Mutating a minibinder against a Sphingomonas DUF559 protein

A tyrosine stands among arginines and lysines on one helix of the target, a DUF559 domain-containing protein from Sphingomonas, possibly represented here by a single domain. The site also takes in a second helix and neighbouring loops.

Target sequence: MLKGNGRSYRRAKRLRREMTLPEVLLWQAVRGRDGEKWRKQHPAGPYILDFYCDAVRLCVEIDGEMHAHGTAPAADARRDAWLAAEGVATLRIPAVEVLNNLDGLVMWIGEVVAERRRDIRGG

Starting binder, a helical protein of 94 residues: QLSIIIELQDLADDFDYDEVVEGLPEEEQDKAIIRLAELEDQVYYADDAEEAVKAFAKYMKFAKEIMNPDNKELKKFYEKKKKELKKLAKEAKQ

This is the structural model for those sequences.
């Protein structure tokens, strides 16, 4: 289980109460689905993950219009590398896709979860 | 079962950690928040509604033990959540 500290737990809790519309829509669609346990705004080292499924170590990030401007690609790469070292895969999803194709995204996320669960059981 | 678990998760999410711990000495606040987060995890990772009820009850008990008794807004908020927990606990037994 990925962990945080008091400061990061405070920040994550605040973020959970202030989610954007794409975040709310995706959360409502994945939470508890197919028996999987998801967390929202979950602390992980120096980062806070939008959505995290610990059972298959999968992170889903909504890439919003508020890019981490100027350094977003490099920051994303460092974040993804850090997570990968912890055995966590990252799916990055544009906010517009959540708004325009929620059902398709949810099905795709479910397929990724199922594949990762099979790999864990097989391994 | 799932709707009860979801409601309990939402009830736990409604708590403001800063407000709950505000009456504690600063050094104690981070430890208390970590404990609240651990108890919240138990609600999220519960396997059924009754387990989630028990986990949220532990969360509520700890929050009550540490909250500033003079914070009347928090006390009123707490009592509302206690009523919701009682209702959901009954539903979980069905």
């Amino acid at each position: 289980m990925l962990k945080g500290n008091g400061r990061s737990y405070r920040r994550a809790k605040r973020l959970r109460r202030e989610m954007t519309l794409p975040e709310v829509l995706l959360w409502q669609a994945v939470r508890g689905r197919d028996g999987e346990k998801w967390r929202k705004q979950h602390p992980a080292g120096p980062y806070i993950l939008d959505f995290y499924c610990d059972a298959v170590r999968l992170c889903v990030e909504i890439d919003g219009e508020m890019h981490a401007h100027g350094t977003a690609p490099a920051a994303d790469a460092r974040r993804d590398a850090w997570l990968a070292a912890e055995g966590v895969a990252t799916l990055r999803i544009p906010a517009v896709e959540v708004l325009n194709n929620l059902d398709g995204l949810v099905m795709w996320i479910g397929e990724v979860v199922a594949e990762r669960r099979r790999d864990i059981r097989g391994g | 079962q799932l709707s009860i678990i979801i409601e309990l998760q939402d009830l736990a999410d409604d708590f403001d950690y800063d407000e709950v711990v505000e009456g504690l000495p600063e050094e104690e606040q981070d430890k208390a928040i970590i404990r609240l987060a651990e108890l919240e995890d138990q609600v999220y990772y519960a396997d059924d509604a009754e387990e989630a009820v028990k986990a949220f009850a532990k969360y509520m008990k700890f929050a009550k033990e540490i909250m500033n008794p003079d914070n009347k807004e928090l006390k009123k908020f707490y009592e509302k959540k206690k009523k919701e927990l009682k209702k959901l606990a009954k539903e979980a037994k069905q």

All structures and effects on binding are computed, reflecting a prediction model's judgement of the interface rather than any measurement. Each mutant is made from, and compared with, the best design so far, called the incumbent. Mutations always refer to the binder.

Mutant 1 is I6G/I33V. Ile6, in the binder's first helix, rests against target Arg31, and Ile33, in its third, against target Arg10. The mutant is expected to be a stronger binder and becomes the incumbent. Gly6 makes a backbone hydrogen bond to Arg31, which binder Leu2 now also touches, and Val33 meets target Gly6 and Arg10. Smaller side chains may allow a closer approach, though neither mutation is tested alone.

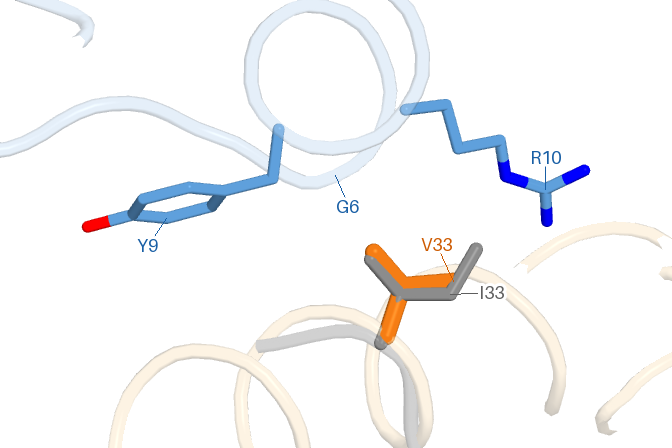
I33V beside target Gly6, Tyr9 and Arg10, with the old side chain gray, the new one orange and target residues blue. Here and below, any dashes link polar atoms that lie close in one sampled model; the text counts only contacts that most of the models share.

Mutant 2, Q29R/E40I, changes the third helix, where Gln29 hydrogen-bonds to target Arg10 and Glu40 forms salt bridges with target Lys13, Arg16 and Arg39. By the model, it is much less likely to bind. No reliable placement emerges, plausibly because an acid disappears and a positive charge arrives opposite a basic surface.

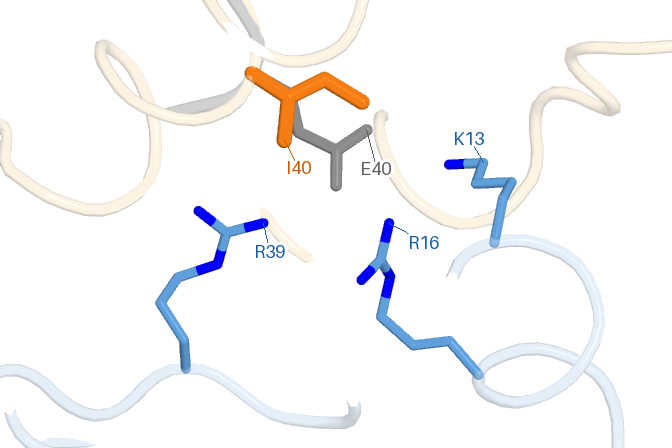
E40I with target Lys13, Arg16 and Arg39.

Mutant 3, Y44H/Y45I, replaces the tyrosines ending that helix. Tyr44 lies against target Trp27 and Arg39, and Tyr45 against target Met1, Lys37 and Arg39. A far weaker binder is expected. His44 only grazes Lys37, Ile45 makes a backbone hydrogen bond to it, and several contacts elsewhere vanish. Broad aromatic rings probably cover these long target side chains better.

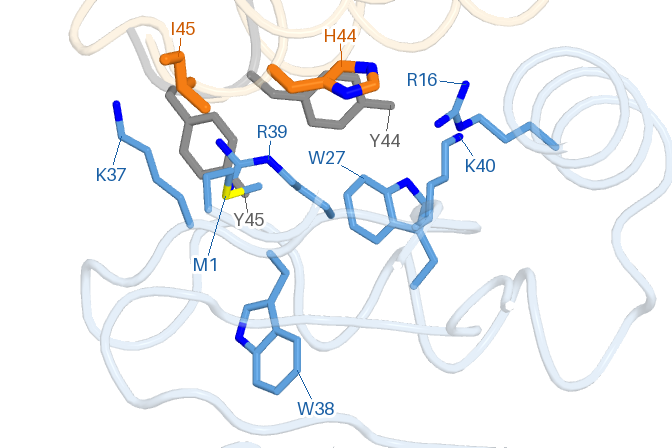
Y44H/Y45I with target Met1, Trp27, Lys37 and Arg39 among the surrounding residues.

Mutant 4, Q29K/Y44D, alters the binder's contacts with target Arg10, through Gln29, and with target Trp27 and Arg39, through Tyr44. The model finds binding much less likely and cannot settle on an arrangement. Lysine may repel Arg10, while aspartate, despite its complementary charge, cannot supply a ring's packing.

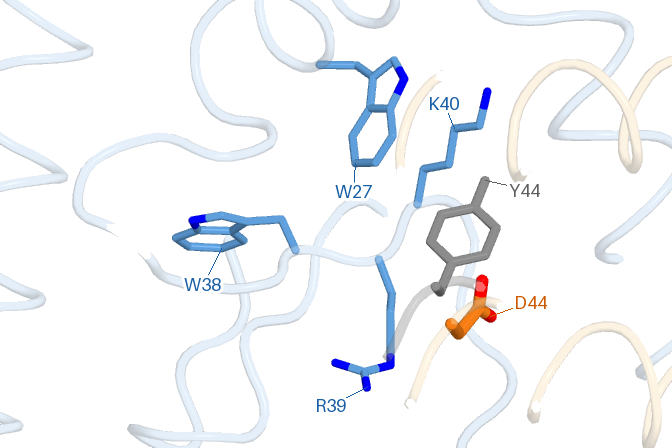
Y44D with target Trp27, Trp38, Arg39 and Lys40.

Mutant 5, E40K/D41M, replaces adjacent acids: Glu40, paired with target Lys13, Arg16 and Arg39, and Asp41, also paired with Arg39. It is expected to be a much weaker binder. The binder docks differently, with Lys40 hydrogen-bonding to the backbone of target Glu18 and Met19, and Met41 against target Leu21. The move suggests that the acids help fix the original orientation.

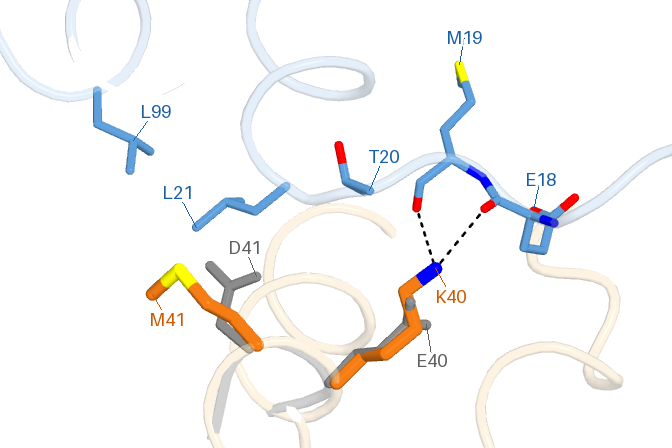
E40K/D41M near target Glu18, Met19 and Leu21, with the old binder laid onto the new pose.

Mutant 6 is Q9E/E40K. Gln9, in the first helix, hydrogen-bonds to target Arg31, while Glu40 faces target Lys13, Arg16 and Arg39. Binding is far less likely, by the model, which yields no dependable complex. Lysine amid that positive cluster is the likelier cause, and the pairing obscures the effect of Glu9.

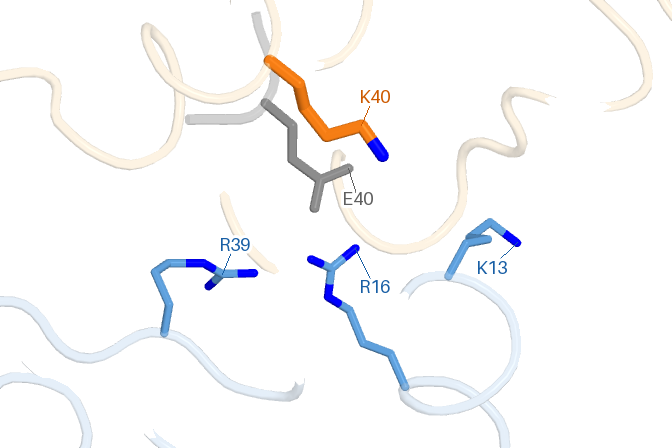
E40K with target Lys13, Arg16 and Arg39.

Mutant 7, D30S/I34Y, changes the early part of the third helix. Asp30 touches target Gly6 and pairs with target Arg10, and Ile34 leans on target Tyr9. The expectation is a weaker binder. Tyr34 reaches target Asn5, Gly6 and Tyr9 and hydrogen-bonds to the Gly6 backbone, but Ser30 hardly meets Arg10 and binder Val33 loses Gly6. The added packing apparently fails to repay the lost salt bridge.

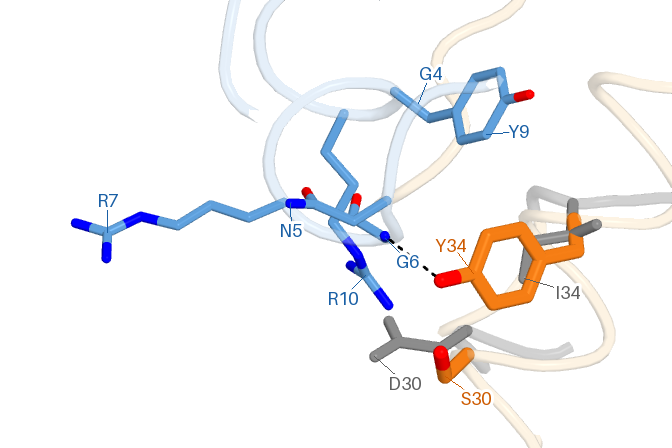
D30S/I34Y with target Asn5, Gly6, Tyr9, Arg10 and their neighbours.

Mutant 8 is Y17H/D41T. Tyr17, in the second helix, covers target Tyr9 and Lys13, and Asp41 pairs with target Arg39. This mutant is much less likely to bind, by the model, and its position on the target is uncertain. Either the smaller ring or the missing charge could be responsible.

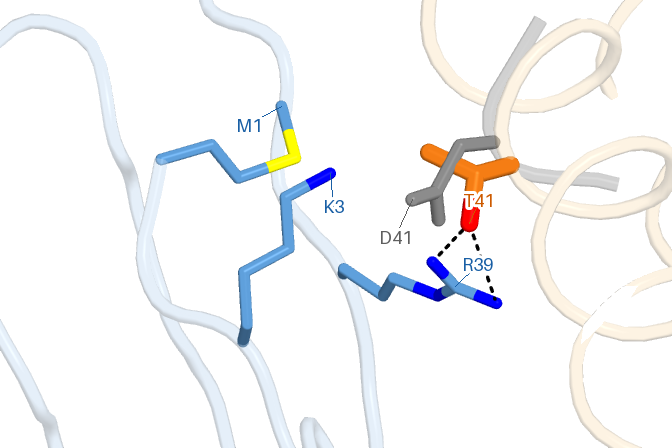
D41T with target Met1, Lys3 and Arg39.

Mutant 9, Q9E/E73K, changes Gln9, the hydrogen-bond partner of target Arg31, and Glu73, which sits in the fifth helix without lasting target contact. By the model it is more likely to bind, and it takes over as incumbent. Glu9 forms a salt bridge with Arg31, while Lys73 stays uninvolved. Binder Asp13 gains bridges to target Lys13 and Arg16, though binder Asp47 loses its bridge to target Lys37. Charge pairing at Arg31 is the plausible gain, which also points to E40K as the trouble in mutant 6.

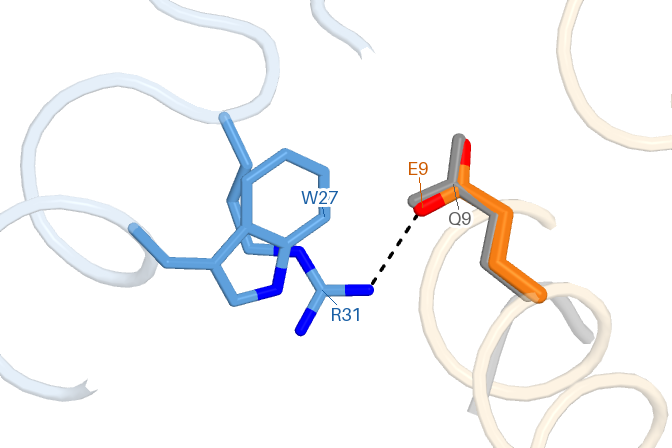
Q9E with target Trp27 and Arg31.

Mutant 10, L2V/G6A, alters the first helix, where Leu2 brushes target Gly32 and the Gly6 backbone bonds to target Arg31. It is expected to be a weaker binder. Ala6 keeps that bond, but Val2 has no persistent contact and binder Asp13 loses target Lys13. Even a methyl group may crowd position 6, although L2V could equally contribute.

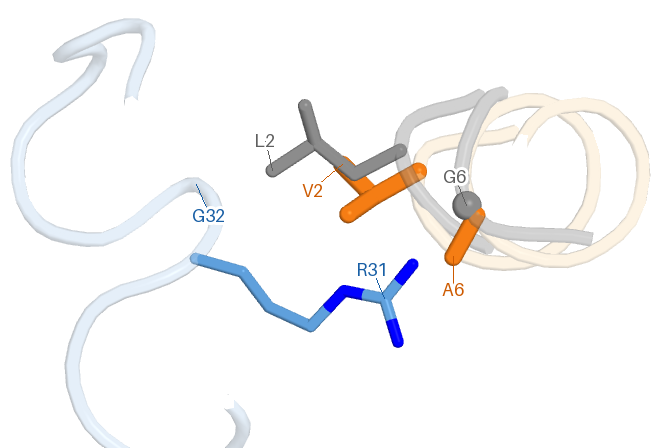
L2V/G6A with target Arg31 and Gly32.

Mutant 11 is E9R/E40Q. In the incumbent, Glu9 pairs with target Arg31, and Glu40 with target Lys13 and Arg16. The model makes binding far less likely and offers no trustworthy pose. Arg9 would confront another arginine, and glutamine keeps the shape of Glu40 without its charge, so both mutations probably erode the attraction.

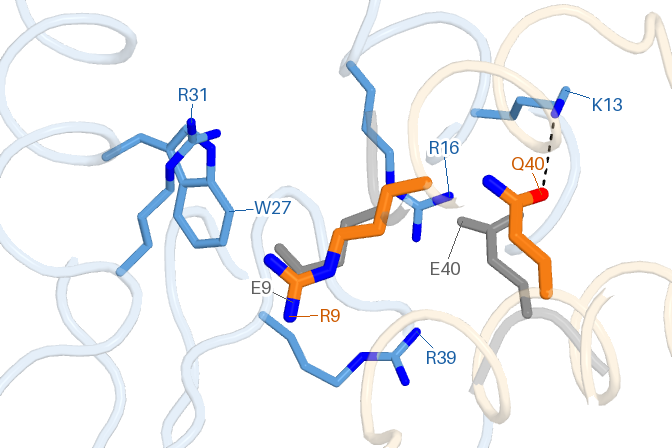
E9R/E40Q with target Lys13, Arg16, Trp27, Arg31 and Arg39.

Mutant 12, E9D/Y59F, changes Glu9, paired with target Arg31, and Tyr59, which just reaches target Lys13 from the fourth helix. A much weaker binder is expected. Asp9 pairs with target Arg39 instead, and Phe59 makes no steady contact. Binder Tyr44 gains target Trp38, while binder Asp13 loses target Arg16. Aspartate may be too short to hold Arg31 as glutamate and glutamine do, though the lost hydroxyl may also matter.

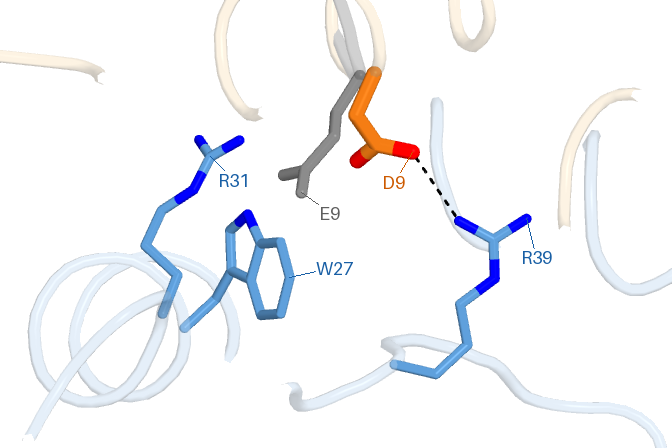
E9D with target Trp27, Arg31 and Arg39.

Mutant 13 is D10P/D16E. Asp10, in the first helix, pairs with target Arg31, whereas Asp16, in the following loop, has no stable partner in the incumbent. The mutant is much less likely to bind, by the model. Glu16 gains a salt bridge to target Arg17, but Pro10 contacts nothing consistently, and binder Gly6 and Asp13 lose bonds to the target. Proline removes a charge and probably distorts the helix.

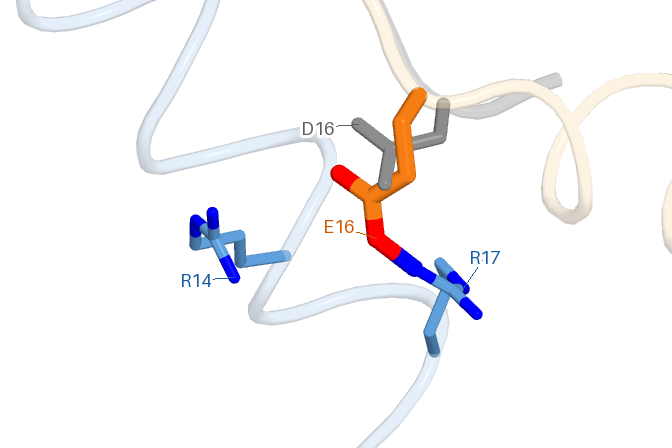
D16E with target Arg14 and Arg17.

Mutant 14, D18E/Q29D, changes residues around target Arg10: Asp18 packs and pairs with it from the second helix, and Gln29 hydrogen-bonds to it. This is expected to be a far weaker binder. Both new acids form salt bridges with Arg10, yet the packing at position 18 goes, binder Asp30 and Val33 lose target Gly6, and binder Asp13 loses target Lys13. Crowded acids may disturb the fit, but the contacts do not fully explain so large a drop.

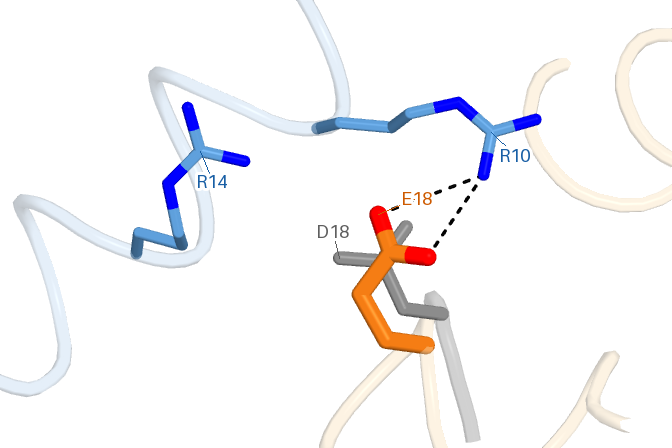
D18E with target Arg10 and Arg14.

Mutant 15, D16L/A63V, replaces loop residue Asp16 and fourth-helix residue Ala63, neither in steady contact with the target. It is expected to be a stronger binder and becomes the incumbent. Leu16 lies against target Arg17, and Val63 remains off the interface. Binder Val33 gains target Tyr9, while binder Gln29 releases target Arg10. Leucine may suit the nonpolar stem of Arg17, or valine may steady the fold.

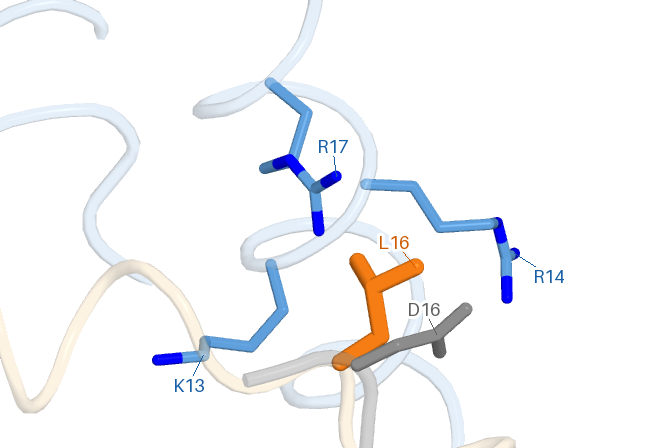
D16L with target Lys13, Arg14 and Arg17.

Mutant 16 is D41Y/Y59R. Asp41 now pairs with target Lys3 and Arg39, and Tyr59 skims target Lys13. By the model, binding is much less likely, with no well-defined complex. Losing an acid while adding an arginine near Lys13 presumably works against this positive surface.

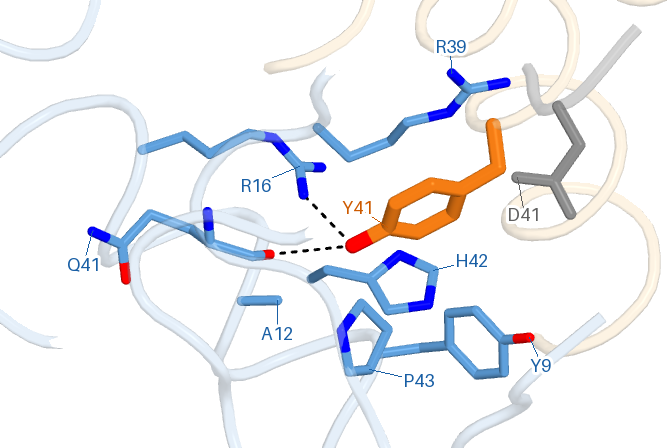
D41Y with nearby target residues including Tyr9, Arg16 and Arg39.

The best design is mutant 15, which carries I6G/Q9E/D16L/I33V/A63V/E73K. It is expected to be a far stronger binder than the starting design, and its interface is predicted with confidence.

Final binder: QLSIIGELEDLADDFLYDEVVEGLPEEEQDKAVIRLAELEDQVYYADDAEEAVKAFAKYMKFVKEIMNPDNKKLKKFYEKKKKELKKLAKEAKQ

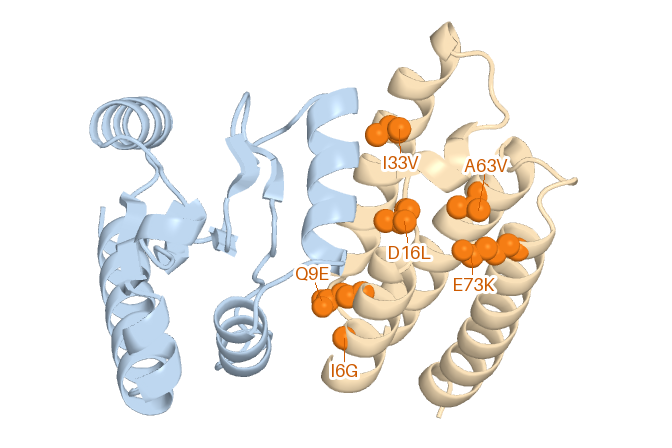
The final complex, with the target pale blue, the binder pale orange and side chains that differ from the start as orange spheres.

The predictions favor well-placed acids facing this basic target. Binder Glu40 and Asp41 serve target Lys3, Lys13, Arg16 and Arg39, and every mutant replacing either is far less likely to bind, by the model. Binder Glu9 and Asp10 hold target Arg31, Asp13 meets target Arg16 and Lys40, and Asp18 and Asp30 pair with target Arg14 and Arg10, respectively.

They also favor packing between the charges: binder tyrosines at 17, 44 and 45, compact nonpolar residues at 33, 34 and 37 over target Tyr9, leucine at 16 against target Arg17, and glycine at 6 beside target Arg31. They disfavor positive residues at binder positions 9, 29, 40 and 59, proline in the first helix and loss of the interface tyrosines. Extra or resized acids are no sure gain, since reach and fit appear to matter alongside charge. Because all mutations come in pairs, each single-position preference remains an inference.